# Side-chain chemistry of a minibinder against a Rhodococcus AbiEi family protein

A site that mixes nonpolar and charged groups poses a chemical problem: a binder must displace water from the first without leaving the second buried and unpaired. Here the target is a type IV toxin-antitoxin system AbiEi family antitoxin domain-containing protein from Rhodococcus, possibly a single domain of it. Its site combines a helix rich in alanine and valine, a tryptophan-bearing loop, and several acidic and basic side chains.

Target sequence: MEEIIRRSEAIRRGLTPSEIRRLVRIGTWTRLSQGIYVPTASYERSDDRTRHAYRARAASANAVKESALSHVSAAVLHGLETWQLPLDAVHLTRNRTGGATRSTARVLHSSRFGEDEVVEIGGVRVLNVARTVVDLAATCRSSTLWSSATTRYATVW

Starting design, a 75-residue minibinder with three helices: SAVKLLEKIISLFKKRLGDEEASEEFMEILRRLLRRARERGDSGSEEDEREAVRRIFRALQAFLRELQRRERRRQ

Predicted complex (target, then binder):
Amino acid sequence: MEEIIRRSEAIRRGLTPSEIRRLVRIGTWTRLSQGIYVPTASYERSDDRTRHAYRARAASANAVKESALSHVSAAVLHGLETWQLPLDAVHLTRNRTGGATRSTARVLHSSRFGEDEVVEIGGVRVLNVARTVVDLAATCRSSTLWSSATTRYATVW
Amino acid sequence: SAVKLLEKIISLFKKRLGDEEASEEFMEILRRLLRRARERGDSGSEEDEREAVRRIFRALQAFLRELQRRERRRQ
């Protein structure tokens, strides 16, 4: 049910670029990522998990081909409990080695994975359940992720 | 199947999180879950697999809460 609106689809439905800009400006639509929107009413009446799913789908729509939703975002898409894990950032993993890239809205991990570890949920690439468990378990042990988690979860962890 | 899922998780966990003490504790939890799944028999049903996933995630949650409690006692 976390359907997003692509700009190209809105134009095909007959909206002009000017009308799209107005819908965002007056708050009728919320922009989730470049060219990706959701009706604000639908987004705001949703719980935190559903809002996260909207943002995860939007981030996935603009993500590089060799990435998949991971960590807490994968757990959300699988319909799994997320406890008190923070839902403020969307987690993606790109299929390569290297360091993570972090912003306030997104964490982009670098880790190799096989295609047997990827599933499609509603047209979105998501790491499977087995990989998601391991990724989440590793979060508590990584000094980079642990330091970040300790700062945000000092009372929970 | 529940058994196959747990076997895969344990395999991936060994590769990624191997020989550290906290990793070994969670590994033992996964091994207990696998043993219990084998004792119940492997039906291969999607419902059994979903229940196994729920048990695994509850175990992960409990384990993370325990680690947090240990950290607080050290302070």

All structures are computed, as is every verdict on whether a swap strengthens, weakens or maintains binding; none is measured. Each variant is made from the best design so far, called the baseline, and compared with it. Swapped positions always belong to the binder.

## Helix 1 near the target's acidic pair

Variant 1 combines K to M at position 8 with L to V at position 12. In the starting design, K8 forms a salt bridge with target D116, and L12 rests against target A130. The predicted effect is strongly negative, and no reliable bound arrangement emerges. Removing a charge pair and shortening a nonpolar contact could both contribute, but their shares cannot be separated.

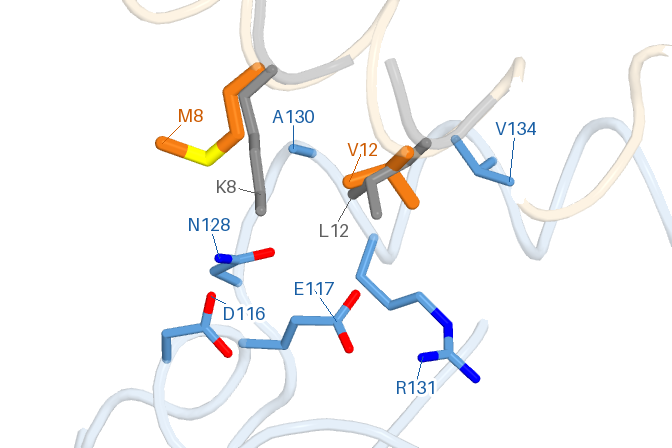
K to M at position 8 and L to V at position 12, with old side chains in gray, new ones in orange, and target residues including D116, E117 and A130 in blue. Here and below, any dashes link polar atoms that lie close in one sampled model; some don't hold up in repeat predictions, and the text doesn't count them.

Variant 2 swaps L to R at position 12, again replacing the leucine that touches target A130. It ranks far lower than the baseline. The arginine reaches target D116 and E117 and forms salt bridges with both, while the A130 contact disappears. Charge pairs at this edge apparently cannot make up for the nonpolar fit of leucine.

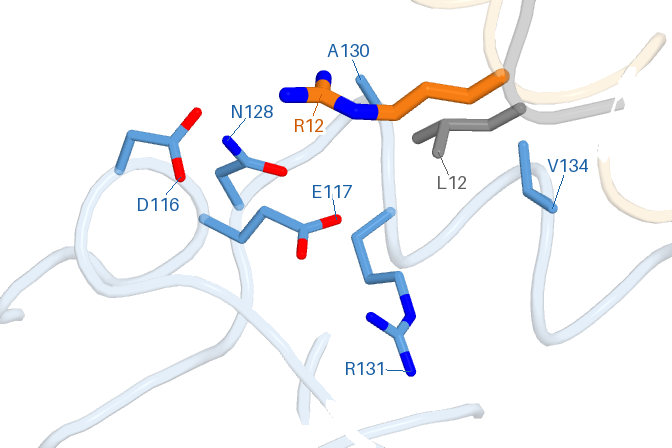
L to R at position 12, with target D116, E117, A130 and R131.

## Helix 3, the tryptophan loop and the interface margins

Variant 3 changes Q to Y at position 61, where the glutamine lies against target W83 and hydrogen bonds to it. The result is a predicted gain, and this variant becomes the baseline. The tyrosine contacts target E81, T82, W83 and L85 and makes a hydrogen bond to the E81 backbone. Its ring probably helps by covering more of the loop while still offering a polar tip. Neighbors adjust too: binder F57 and L60 leave target W83, binder R65 meets it, and binder F26 reaches target V133.

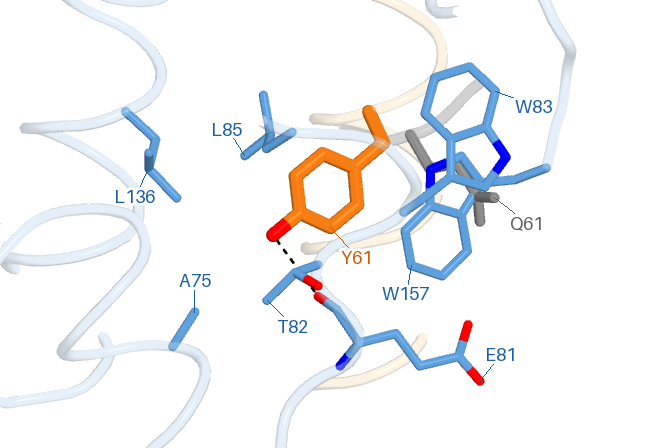
Q to Y at position 61, with target E81, T82, W83 and L85.

Variant 4 pairs R to F at position 58 with R to K at position 69. Neither arginine has a persistent contact with the target. A large predicted loss follows. F58 lies against target W83, but the binder shifts, separating its R65 from W83 and its F26 from target A137. The added ring may compete for the tryptophan, although this variant does not isolate it.

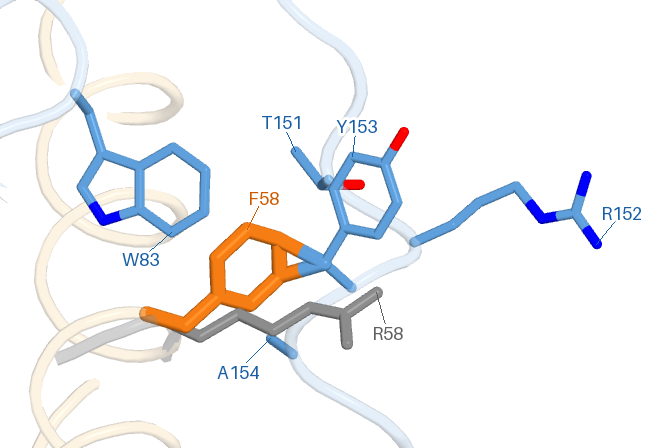
R to F at position 58, with the old binder superimposed on the new pose, near target W83 and Y153.

Variant 5 carries L to D at position 5, in helix 1, and Q to L at position 68, in helix 3. In the baseline, L5 touches target A130, and Q68 touches target W146 and Y153. This pair ranks far lower, with no dependable placement on the target. A carboxylate beside nonpolar A130 is a plausible cause, but the loss of the glutamine may also matter.

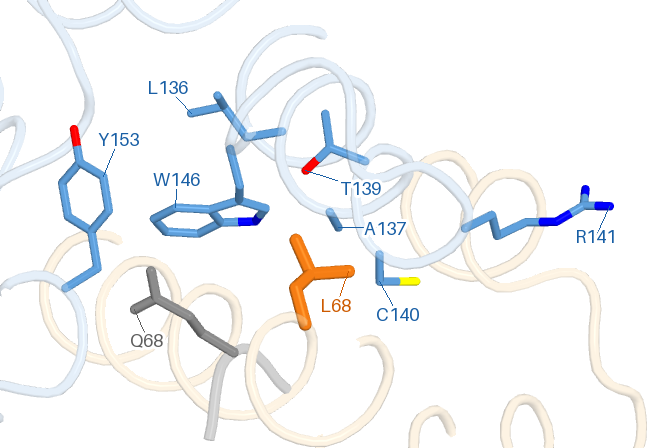
Q to L at position 68, with the variant overlaid on the earlier pose, near target C140, W146 and Y153.

## The face over the target's nonpolar helix

Variant 6 swaps L to F at position 60, in helix 3, where leucine sits against target V133, L136 and A137. The predicted effect is negative. Phenylalanine keeps L136 and A137 but loses V133, and the binder moves so that its F26 leaves both V133 and A137. The rigid ring seems to fit this space less well than the smaller, branched leucine.

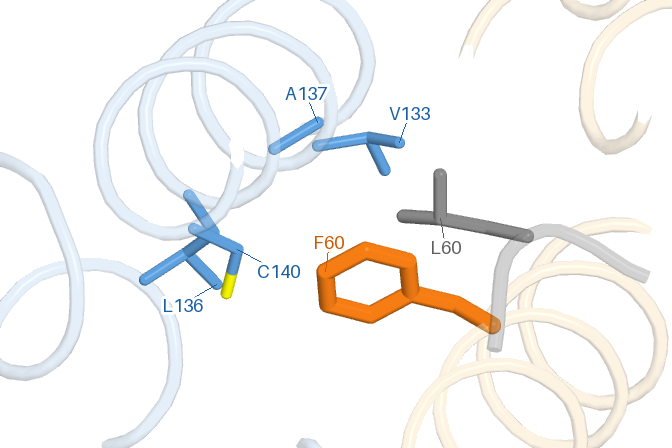
L to F at position 60, with target V133, L136, A137 and C140.

Variant 7 changes L to Y at position 60, replacing the same contacts with target V133, L136 and A137. It ranks lower than the baseline. Tyrosine retains only A137, to whose backbone it hydrogen bonds, and the pose again shifts, pulling binder F26 off the target helix. The two aromatic swaps suggest a problem of bulk that a hydrogen bond does not offset.

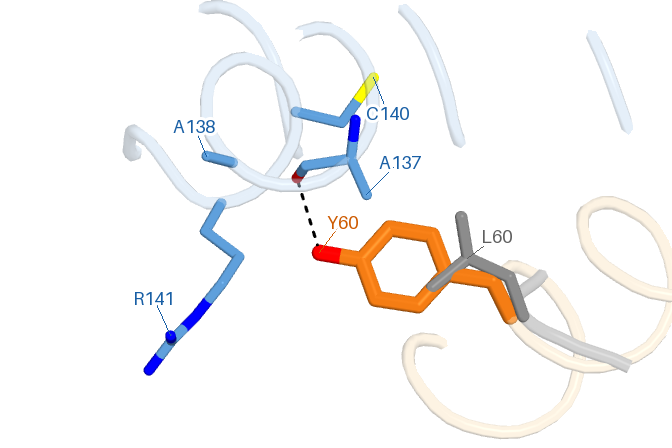
L to Y at position 60, with the old binder superimposed on the new pose, near target A137, A138 and C140.

Variant 8 introduces F to D at position 13, in helix 1, whose ring covers target V134 and A137. The predicted loss is large, and the complex has no well-defined arrangement. Aspartate probably imposes two costs, removing a broad nonpolar contact and placing a charge against side chains that cannot compensate for its lost water.

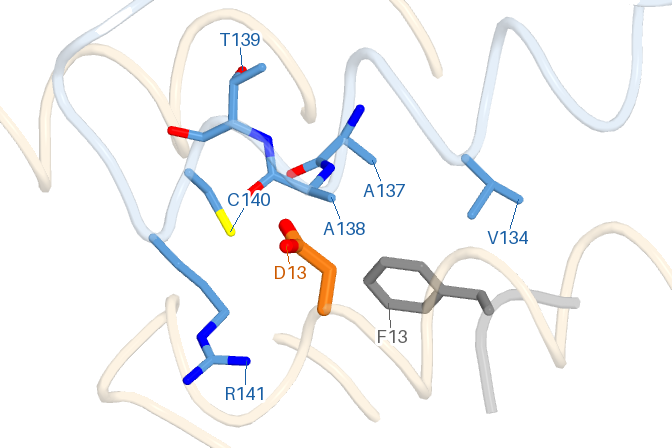
F to D at position 13, with the variant overlaid on the earlier pose, near target V134, A137 and A138.

Variant 9 joins L to M at position 12 with F to N at position 26. L12 touches target A130, while F26 reaches from helix 2 to target V133 and A137. The variant ranks far lower and cannot be placed with confidence. Methionine remains nonpolar, so the small, polar asparagine is the more drastic chemical change, but either swap could be responsible.

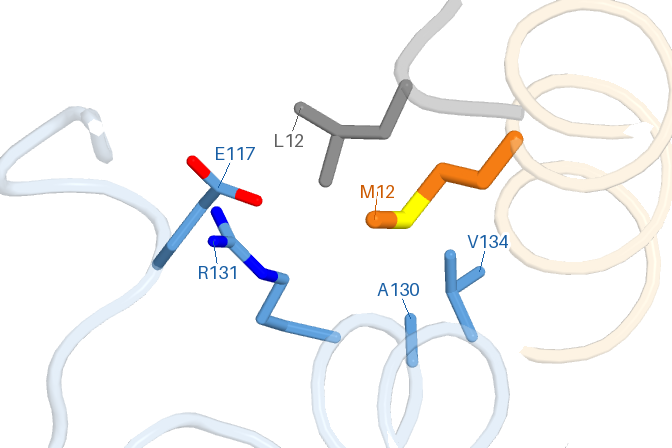
L to M at position 12, with target E117, A130, R131 and V134.

Variant 10 combines E to R at position 20 with L to I at position 64. E20, in a binder loop, forms a salt bridge with target R141, and L64 contacts target W146. Together they give a predicted loss. R20 has no lasting partner, I64 meets target C140, and in the shifted pose binder R16 loses its salt bridge to target D135. Repulsion from target R141 and the different branching of isoleucine are both possible causes.

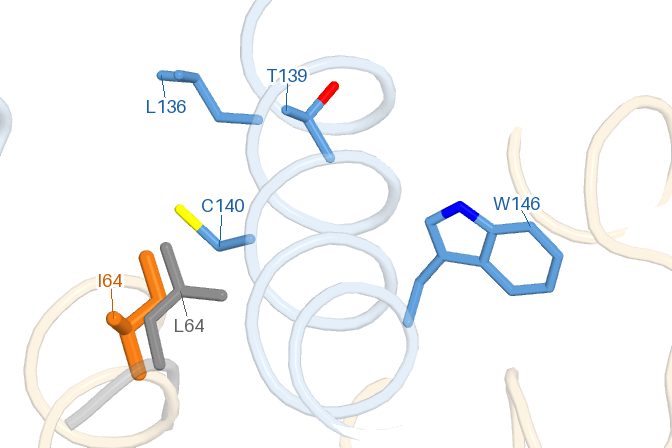
L to I at position 64, with target L136, T139, C140 and W146.

Variant 11 swaps I to W at position 9, where isoleucine fits against target A130 and V133. The predicted effect is strongly negative, with no convincing bound pose. Both side chains are largely nonpolar, so size is the likelier difficulty: an indole may not fit where the helices approach closely.

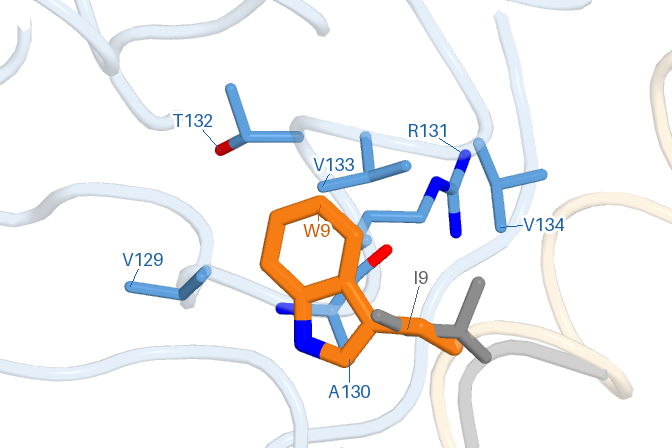
I to W at position 9, with the variant overlaid on the earlier pose, near target A130, V133 and V134.

## Along helix 3

Variant 12 places two swaps a helical turn apart, L to F at position 60 and L to F at position 64. L60 contacts target V133, L136 and A137, and L64 contacts target W146. This design ranks far lower. F64 touches target C140 and W146, but the binder moves and F60 loses steady contact altogether. Since the swap at position 60 alone costs less, the second ring probably compounds the poor fit.

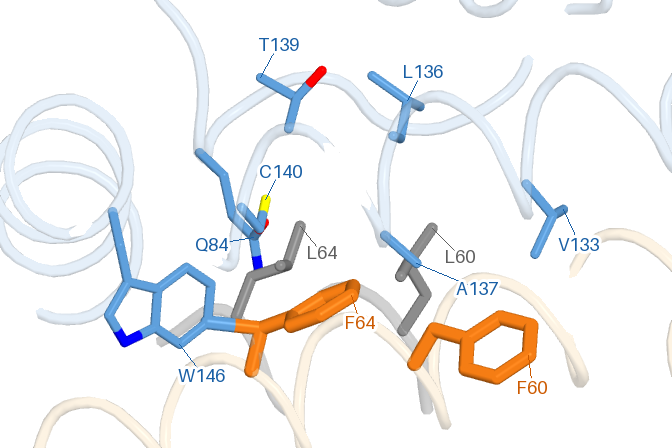
L to F at positions 60 and 64, with target V133, L136, A137, C140 and W146.

Variant 13 changes R to H at position 69, where the arginine makes no sustained target contact. The ranking is essentially unchanged, and the swap is not carried forward. Histidine also stays clear of the target. This tolerance hints that position 58 matters more in variant 4, though lysine at position 69 is not tested alone.

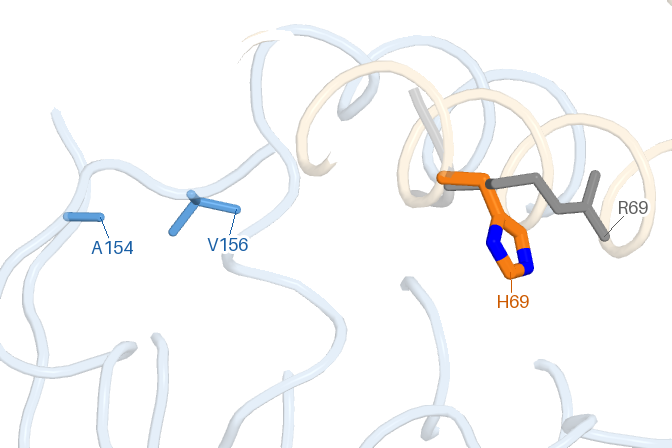
R to H at position 69, with target A154 and V156.

Variant 14 couples I to A at position 56 with L to F at position 60. Both original residues touch target V133, and L60 also meets target L136 and A137. The outcome is a large predicted loss, without a trustworthy pose. Shrinking a neighbor does not rescue the phenylalanine, and the steeper drop than in variant 6 suggests that I56 supplies useful packing of its own.

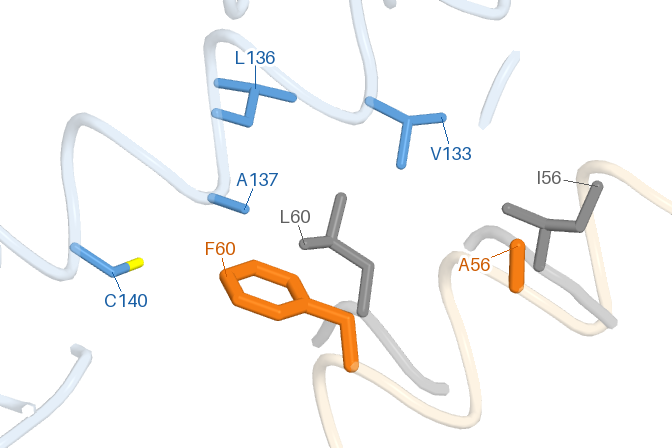
I to A at position 56 and L to F at position 60, with target V133, L136 and A137.

Variant 15 swaps Y to V at position 61. The tyrosine spans target E81, T82, W83 and L85 and hydrogen bonds to the E81 backbone. The predicted effect is negative. Valine reaches only W83, the pose shifts, and binder F57 leaves target V133 while gaining target A75, E81 and L136. With glutamine and valine both ranking below tyrosine, this position appears to reward reach across the loop, perhaps together with the backbone hydrogen bond.

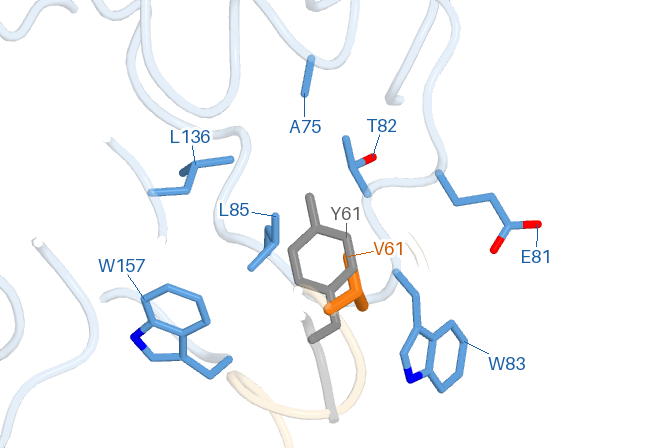
Y to V at position 61, with target E81, T82, W83 and L85.

Variant 16 makes the swap R to S at position 65, where arginine leans on target W83. It ranks about level with the baseline, which is retained. Serine still touches W83, so neither the length nor the charge of arginine seems necessary here.

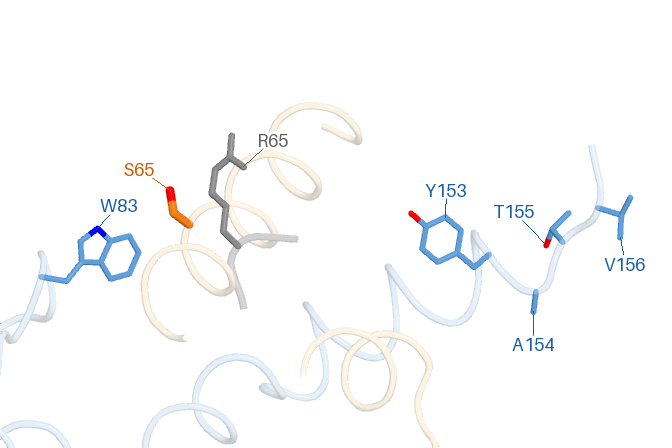
R to S at position 65, with target W83, Y153 and V156.

Variant 17 combines R to A at position 65 with R to E at position 73. R65 contacts target W83, whereas R73 has no regular target partner. The pair ranks higher and becomes the baseline, keeping Y61. A65 still touches W83, E73 stays off the interface, and binder E20 loses its salt bridge to target R141, so the contacts do not explain the gain. Alanine's preference for helices or reduced charge repulsion in this arginine-rich stretch might contribute, but neither swap can be credited alone.

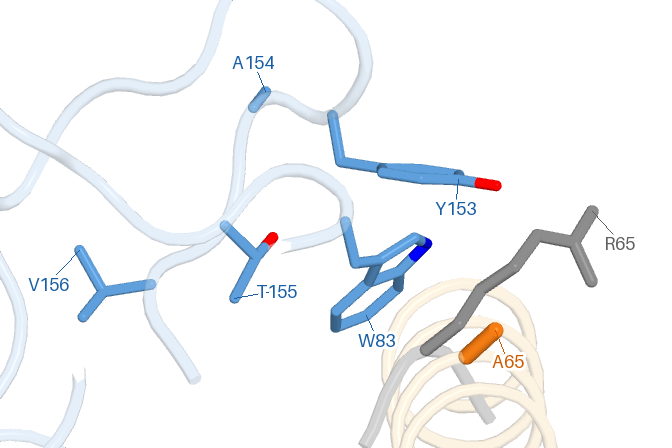
R to A at position 65, with target W83, Y153 and V156.

## The binder loop and the isoleucine pair

Variant 18 changes E to D at position 20. In the current baseline, the glutamate rests against target R141 without a salt bridge. The predicted effect is neutral, and the baseline stands. Aspartate preserves both the charge and the R141 contact, which probably explains the tolerance, even though binder L64 loses a contact with target W83.

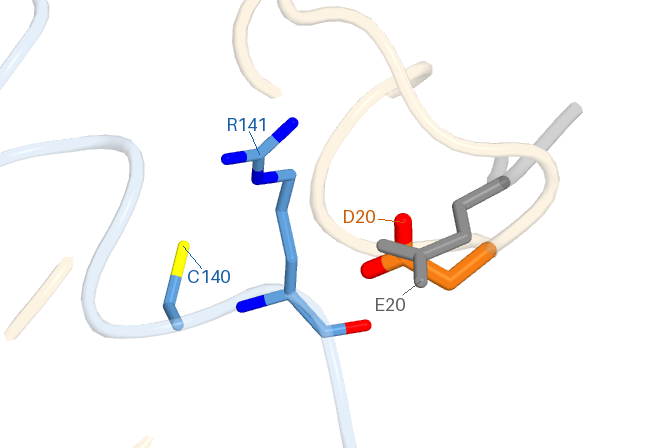
E to D at position 20, with target C140 and R141.

Variant 19 pairs I to V at position 9 with I to V at position 56. Both isoleucines contact target V133, and I9 also touches target A130. The result is a predicted loss. V9 keeps A130 but no longer reaches V133, while V56 retains its contact. Elsewhere, binder F26 leaves target A137 and binder L17 moves onto it. Each valine is only one carbon smaller, which suggests closely fitted packing at one or both positions.

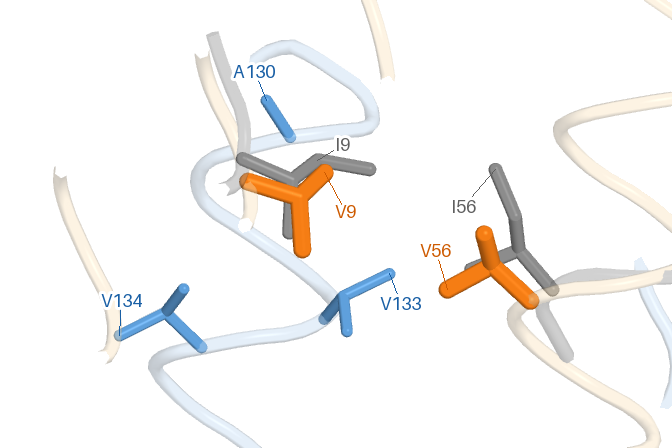
I to V at positions 9 and 56, with target A130, V133 and V134.

## The whole interface

The best design overall is variant 17, which ranks far higher than the start. It carries Q to Y at position 61, R to A at position 65 and R to E at position 73, and its interface is modelled with confidence.

Final sequence: SAVKLLEKIISLFKKRLGDEEASEEFMEILRRLLRRARERGDSGSEEDEREAVRRIFRALYAFLAELQRRERERQ

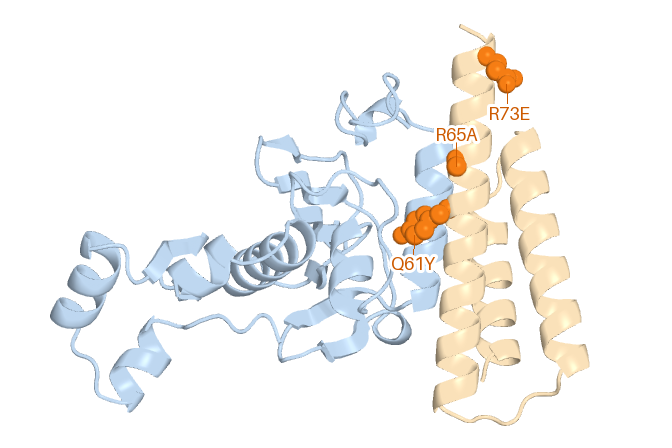
The final complex, with the target in pale blue, the binder in pale orange, and side chains that differ from the start as orange spheres.

The predictions favor a closely fitted nonpolar face over target A130, V133, V134, L136 and A137. The binder supplies it through aliphatic L5, I9, L12, I56 and L60 and aromatic F13, F26 and F57. Single swaps support isoleucine at position 9, leucine at positions 12 and 60, and phenylalanine at position 13. Evidence for positions 5, 26 and 56 comes only from paired swaps, and binder V53 and F57, which cover target L80, are never varied.

At the target loop from E81 to L85, the favored residue is tyrosine at binder position 61, offering a broad ring and a hydrogen bond to the backbone. Around the edge, the model pairs binder K8 with target D116 and binder R16 with target D135, and accepts either acidic residue at position 20 beside target R141. Position 65 can be small and position 69 tolerates histidine, while alanine at 65 and glutamate at 73 are favored as a pair.

The predictions argue against arginine at position 12, aspartate at position 13, aromatic bulk at positions 9 and 60, and trimming both isoleucines at positions 9 and 56. They also disfavor gaining a salt bridge, hydrogen bond or aromatic contact at the expense of the close nonpolar fit along the target helix.